Scientist: The target is a Bacteroides beta-galactosidase, possibly just one domain of it, and the binder is a helical minibinder.

Target sequence: MEKLPKELLSEDKNTRVSVAYEAETAVMKGKFQKKEHRKQMGVFFSKGNSIEWNVSTGLVQVYALRFKYMNTSGKPIPVLMKFIDAKRVVLKEDIQIFPETPDKWKMMSTTTGTFINAGHYKVLLSADTMEGLAFDALDIQ

Starting binder: MSLEEYALEYARQSLKRSGFKDEKEIESGLESVRELPNLVRYLGYRYMRDNGLLSDEEKLEARNFARNHGFIEED

The two are predicted to dock like this:
Amino acid sequence: MEKLPKELLSEDKNTRVSVAYEAETAVMKGKFQKKEHRKQMGVFFSKGNSIEWNVSTGLVQVYALRFKYMNTSGKPIPVLMKFIDAKRVVLKEDIQIFPETPDKWKMMSTTTGTFINAGHYKVLLSADTMEGLAFDALDIQ
Amino acid sequence: MSLEEYALEYARQSLKRSGFKDEKEIESGLESVRELPNLVRYLGYRYMRDNGLLSDEEKLEARNFARNHGFIEED
Repeated sequence: MEKLPKELLSEDKNTRVSVAYEAETAVMKGKFQKKEHRKQMGVFFSKGNSIEWNVSTGLVQVYALRFKYMNTSGKPIPVLMKFIDAKRVVLKEDIQIFPETPDKWKMMSTTTGTFINAGHYKVLLSADTMEGLAFDALDIQ
Repeated sequence: MSLEEYALEYARQSLKRSGFKDEKEIESGLESVRELPNLVRYLGYRYMRDNGLLSDEEKLEARNFARNHGFIEED
């Protein structure tokens, strides 16, 4: 059996189907390295300050936004999260804290906070620095 | 209030919306935010804008700051 699609591997106990958007396909600013860790490709920031995913939704619902990440910096890292529609309207803007993790991938989750129409959106994370953060994917469910 | 005080109040409200329930977790997050001067300035401007505390000149300054520091998407 070939490797399962990432969205199937990231599915939790929720019956909703998740769609995974790989971090390596996002738009990054700063200094970063794409590398494999624990059998999954990730984007590892050394002096980066943003990562932006382009995502598509097919249903009208409140979506879970799940970040698969590591934070080996030794402290929690706060970032600004924006959920942005195709007309550049910021639909949600919140601080997300990425807690310290051991040297393995963990999930940090939030939601869109309101019902979202089918369409194309951007999920932007930004801060002064994201040094010590690594991202595997953004799962939308 | 100072810009930092506005920023930390905005951050506190944001952390609560994100599901942080323990005051120790919230205070730890705020201490982490305090260490990021550009984020603090951005959040302070956001609080002031949301509360009608910015002049038209300050709104432009805040927008330019956010763009220059990557808090607004570039096209």

Where does the binder sit?

Colleague: It lies across a set of beta strands and their neighbouring loops. Its first helix meets target D94 through I97, its second covers P78, and its third reaches L80, K82, E93 and D128. Its tail runs past target S126 and K29. All structures and outcomes here come from computer modelling, so they are plausible but untested.

Scientist: What does G70N do in the binder's tail, where the glycine only grazes target S126?

Colleague: It is predicted to improve binding, and this variant becomes the current lead. N70 rests against target K29 and N49, hydrogen-bonds to N49, and makes a backbone hydrogen bond to S126. A small amide probably suits this polar patch, which glycine has no side chain to reach.

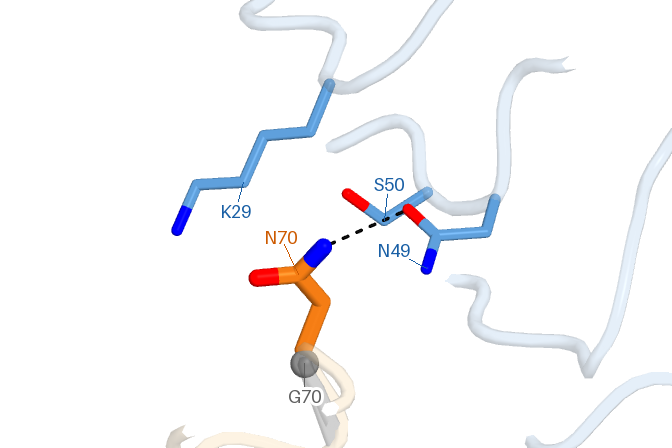
G70N near target K29, N49 and S50, with the old side chain gray, the new one orange and target residues blue. These views use one predicted model apiece and draw its polar contacts as dashes; the text counts only contacts that most of the models share.

Scientist: Binder R46, in the third helix, forms a salt bridge with target E93. What about R46F?

Colleague: The modelled interaction gets much weaker. Phenylalanine still lies against E93 but cannot pair with its charge. Contacts gained elsewhere apparently do not make up for the lost salt bridge.

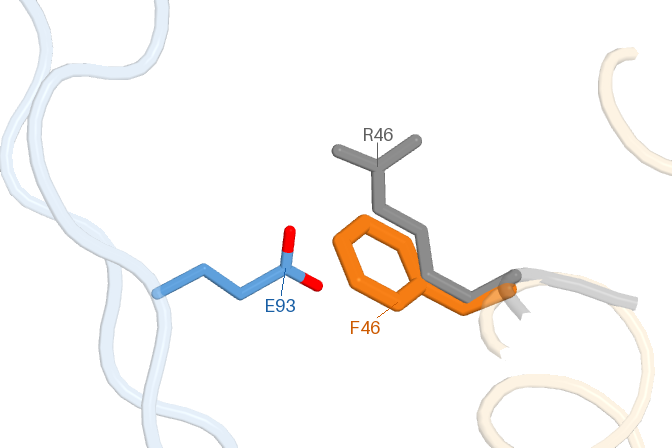
R46F beside target E93.

Scientist: On the same helix, Y42 leans on target L80 and E93 and hydrogen-bonds to K82 and E93. How does Y42A fare?

Colleague: It is a far poorer predicted binder. Alanine keeps no stable contact, and binder S18 also loses its hydrogen bonds to target I95 and Q96. The tyrosine seems to be an anchor that steadies other parts of the interface.

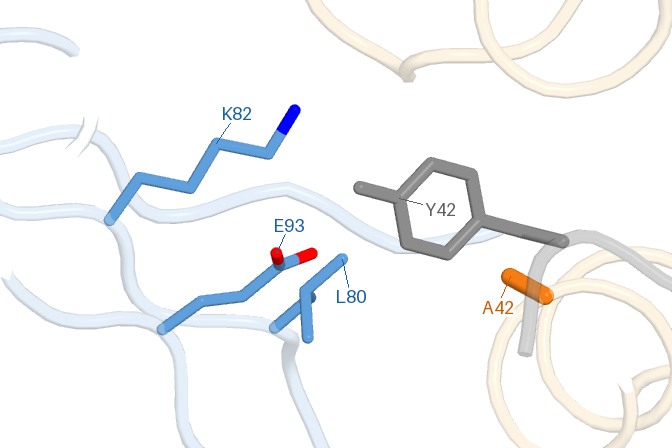
Y42A with target L80, K82 and E93.

Scientist: And Y10N, in the first helix? That tyrosine just brushes target E93.

Colleague: Predicted binding is about the same, so the current lead stays. N10 only skims target D94 and I95, but the binder shifts. Its S14 loses a hydrogen bond to target D94, its S18 trades the backbone of target I95 for that of S109, and its F20 moves from target I97 to P99. Gains and losses may roughly cancel.

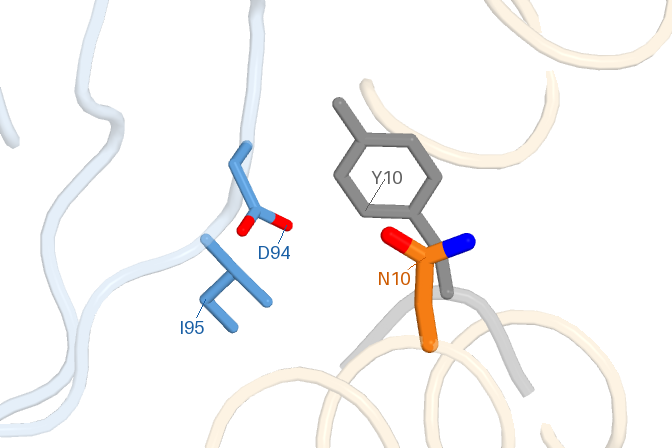
Y10N near target D94 and I95, with the old binder laid onto the new pose.

Scientist: In the current lead, tail residue E74 has only a glancing contact with target R88. What happens with E74M?

Colleague: That is expected to hurt a great deal. The binder can no longer be placed reliably on the target. The tail may need the charge, though the old contact is too faint to explain such a loss.

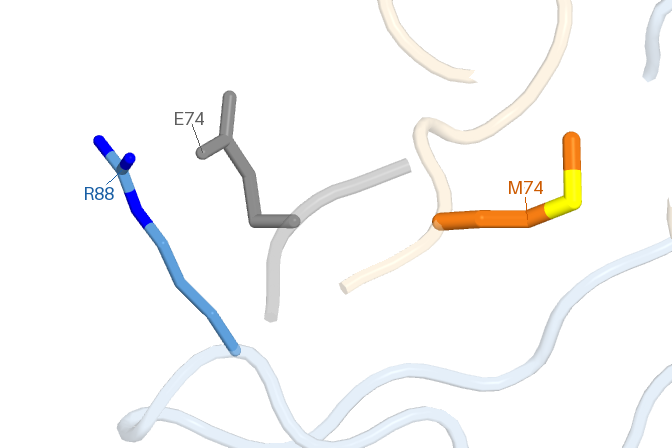
E74M near target R88, with the variant laid onto the earlier design's pose.

Scientist: Nearby, binder I72 makes a backbone hydrogen bond to target K82. What does I72Q do?

Colleague: The modelled interaction is essentially unchanged, and the mutation is not kept. Glutamine retains that bond and adds contact with target L124. A bond made through the backbone can survive a side-chain swap, which may explain the tolerance.

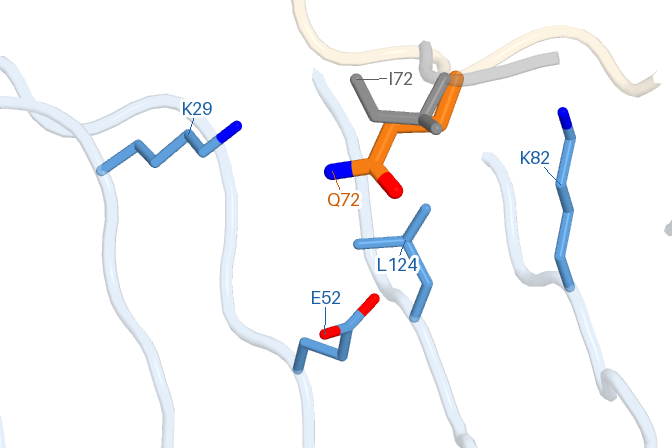
I72Q with target K29, E52, K82 and L124.

Scientist: In the first helix, S18 hydrogen-bonds to target Q96 and the backbone of I95. What about S18E?

Colleague: This variant is a better predicted binder and becomes the current lead, carrying G70N with it. E18 forms a salt bridge with target K92, hydrogen-bonds to Q96 and T110, and lies against D94 and Q96. Its longer reach and new partners likely outweigh the repulsion from target D94.

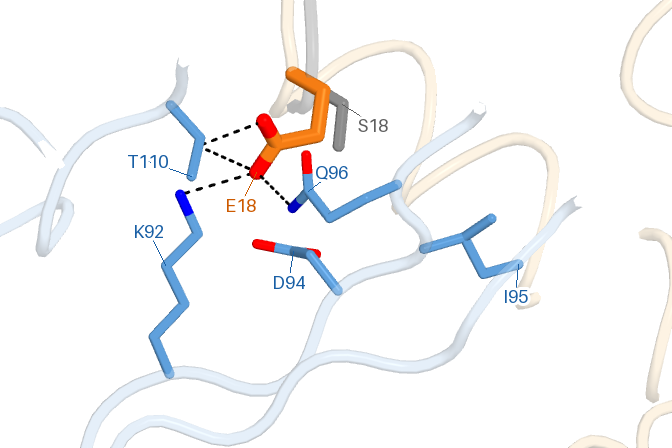
S18E among target K92, D94, I95, Q96 and T110.

Scientist: Binder N70 now hydrogen-bonds to target K29 and N49, while binder E73 hardly meets K82. How does N70Y+E73L compare?

Colleague: The pair is predicted to impair binding severely. Y70 keeps the packing against K29 and N49 and the backbone bond to target S126, but loses the side-chain hydrogen bonds. L73 remains marginal. Those lost bonds are a plausible cause, but the two mutations cannot be judged separately.

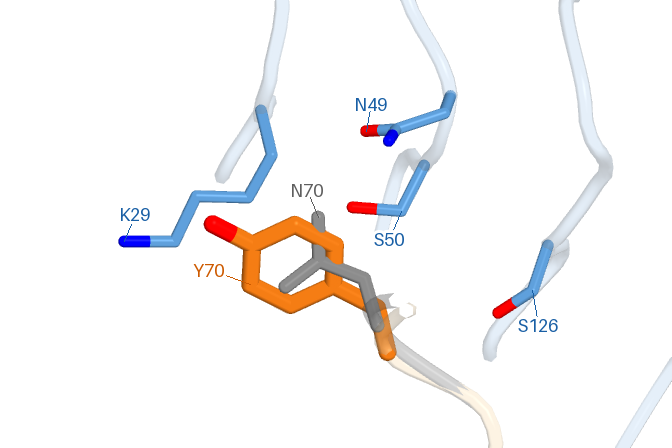
N70Y with target K29, N49, S50 and S126.

Scientist: A11, in the binder's first helix, is in light contact with target I95. What does A11I bring?

Colleague: A much weaker modelled interaction. Isoleucine gains no real packing on I95. Although some contacts appear elsewhere, binder N70 loses its backbone bond to target S126, and binder F71 leaves target L80. The added bulk may disturb how the helices sit together.

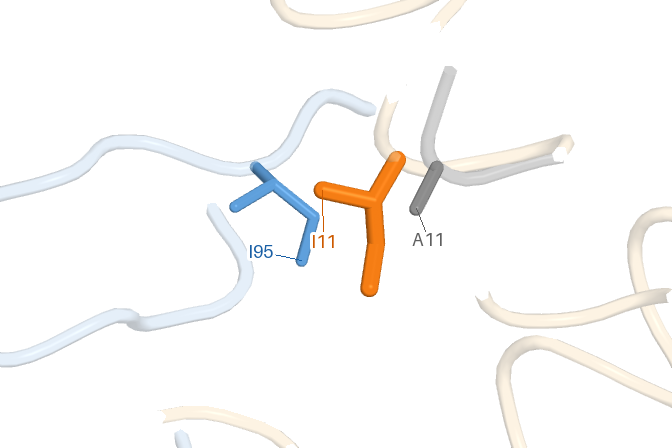
A11I beside target I95.

Scientist: What about Y42H, at the tyrosine that contacts target L80, K82 and E93?

Colleague: It is expected to hurt badly, and no dependable binding arrangement emerges. Histidine is aromatic and polar, but shorter. Taken with the alanine result, this suggests the site needs both tyrosine's ring and the reach of its hydroxyl.

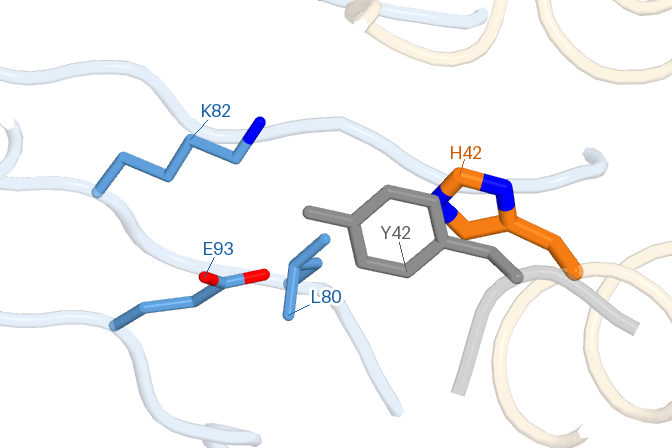
Y42H with target L80, K82 and E93.

Scientist: In the current lead, E74 rests on target V89 and hydrogen-bonds to the backbone of V90. How does E74I do?

Colleague: It makes a far poorer predicted binder, with no clear placement on the target. Isoleucine might seem a match for valine, but its side chain cannot hydrogen-bond, and that may matter more.

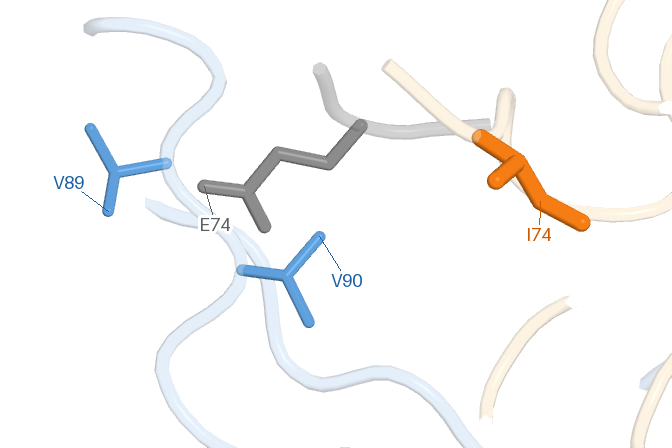
E74I near target V89 and V90, with the variant laid onto the earlier design's pose.

Scientist: And E74F, starting from those same contacts?

Colleague: The modelled interaction again gets far weaker, and the binder's position is uncertain. Flexible, branched and aromatic hydrophobic residues all behave alike here, which points to the loss of glutamate's charge or polarity more than to shape.

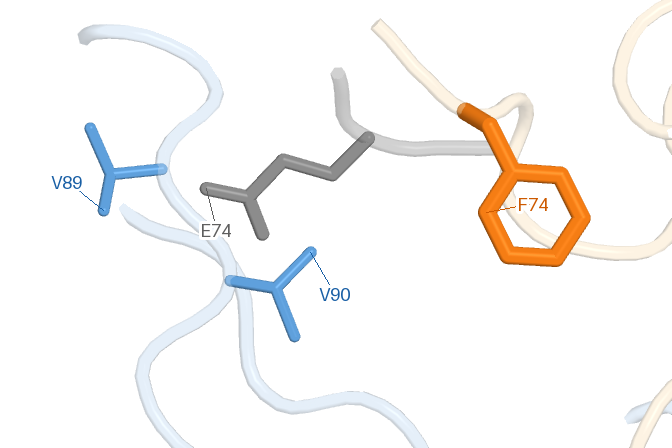
E74F near target V89 and V90, with the variant laid onto the earlier design's pose.

Scientist: Binder loop residue L36 lies against target P78 and D128. N38, in the third helix, touches D128 and makes a backbone hydrogen bond to it. What does L36V+N38E do?

Colleague: It is predicted to impair binding greatly. The binder docks differently, with V36 grazing target L9 and S109, and E38 pairing with target K106 while sitting near the like-charged E11. Repulsion between the new glutamate and target D128 may disfavor the original site, though the shorter valine could also contribute.

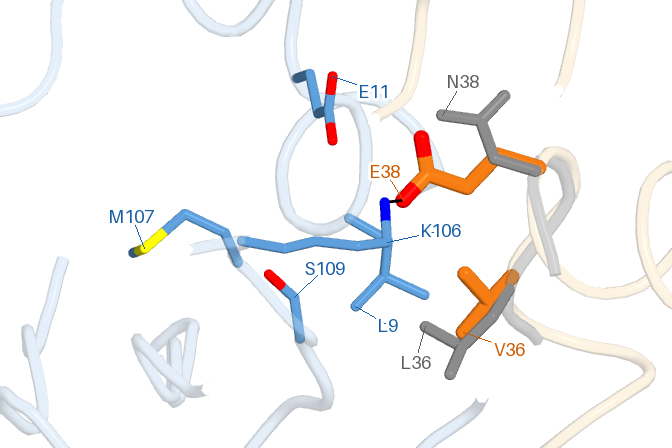
L36V+N38E with target L9, E11, K106, M107 and S109, the old binder laid onto the new pose.

Scientist: V33, in the second helix, sits against target P78, and tail residue E73 scarcely reaches target K82. What about V33I+E73P?

Colleague: The modelled interaction gets stronger, and both mutations join the current lead. I33 spans target P78 and I95. P73 nestles against target I84 and L124, with a backbone hydrogen bond to R88. Binder E74 gains a backbone bond to target E52, while binder F71 loses contact with A127. Fuller hydrophobic packing and a stiffer tail may both help, but neither mutation can be credited alone.

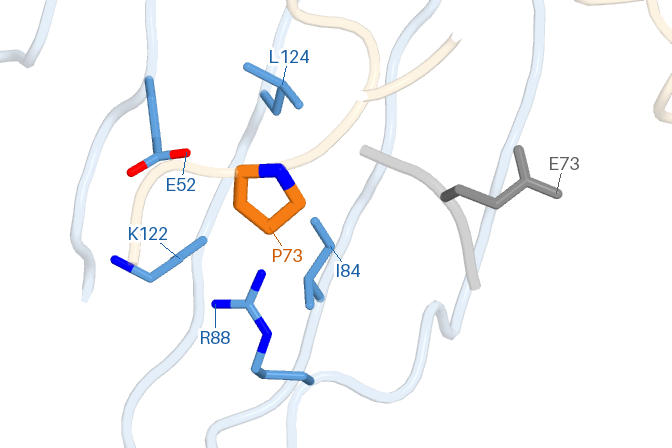
E73P with target E52, I84, R88, K122 and L124, the old binder laid onto the new pose.

Scientist: Besides that bond to E52, binder E74 now has a salt bridge with target K29, and L36 still meets target P78 and D128. How does L36Q+E74P fare?

Colleague: It is a poorer predicted binder. Q36 keeps the packing and adds hydrogen bonds to the backbones of P78 and D128. However, P74 holds no lasting contact, and binder H69 loses its backbone bond to target N49. The tail looks the likelier cause, though this pair alone cannot establish that.

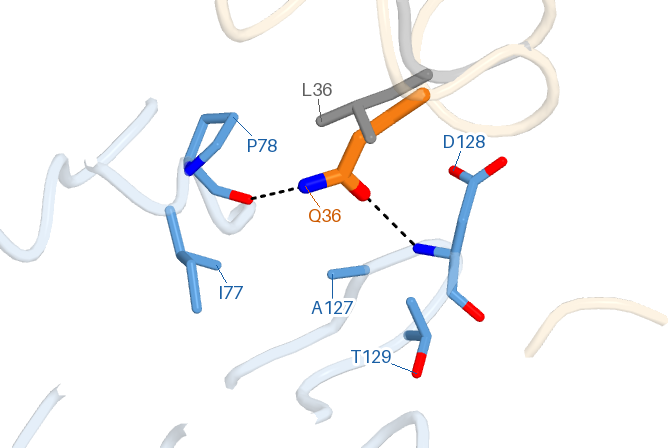
L36Q with target I77, P78, A127, D128 and T129.

Scientist: S32, in the second helix, touches target P78. What does S32L do?

Colleague: It is expected to make little difference, so serine stays. Leucine reaches target P76 as well as P78, but that extra contact, perhaps peripheral, seems to add little.

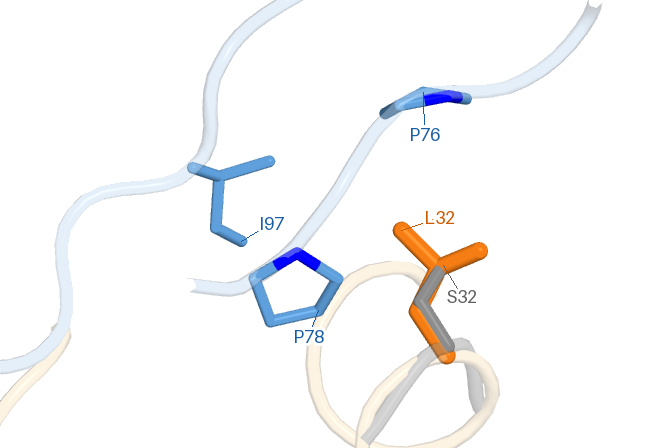
S32L near target P76, P78 and I97.

Scientist: And L36Q by itself, replacing the leucine against target P78 and D128?

Colleague: Predicted binding holds about level, and the current lead is unchanged. Q36 hydrogen-bonds to the backbones of both residues but packs only against D128, so polar contacts may compensate for hydrophobic ones. This implicates E74P in the earlier pair's loss.

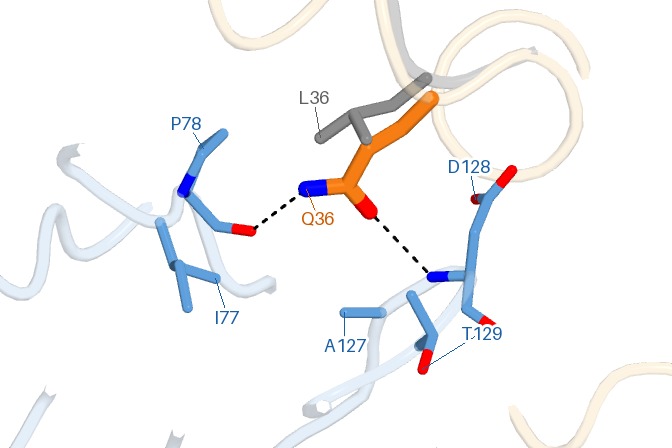
L36Q beside target I77, P78, A127, D128 and T129.

Scientist: Which design comes out best overall?

Colleague: The one carrying S18E+V33I+G70N+E73P. It is a far better predicted binder than the start, and its interface is modelled with confidence.

Final binder: MSLEEYALEYARQSLKREGFKDEKEIESGLESIRELPNLVRYLGYRYMRDNGLLSDEEKLEARNFARNHNFIPED

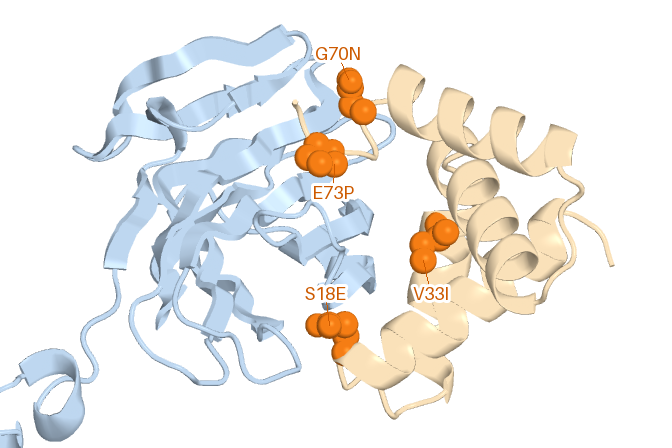
The final complex, with the target pale blue, the binder pale orange and side chains that differ from the start as orange spheres.

Scientist: So what does this target want from a binder?

Colleague: The predictions favor hydrophobic packing supported by well-matched polar contacts. In the binder's third helix, that means tyrosine at 42 for target L80, K82 and E93, and positively charged arginine at 46 for E93. In the first helix, glutamate at 18 reaches target K92, Q96 and T110. Binder S14 and R17 engage target D94, and binder F71 covers L80, although no variant tests those three.

In the tail, the predictions favor a small hydrogen-bonding residue, asparagine, at 70 and glutamate at 74. Proline at 73 and isoleucine at 33 are favored as a pair, each meeting hydrophobic target residues. Binder positions 10, 32 and 72 tolerate the mutations tried, and 36 accepts glutamine.

They disfavor shortening the tyrosine at 42, putting isoleucine at 11, and swapping the charges at 46 or 74 for hydrophobic side chains. More tentatively, since the evidence comes from paired mutations, they also argue against a large aromatic residue at 70 and an acid at 38 beside target D128.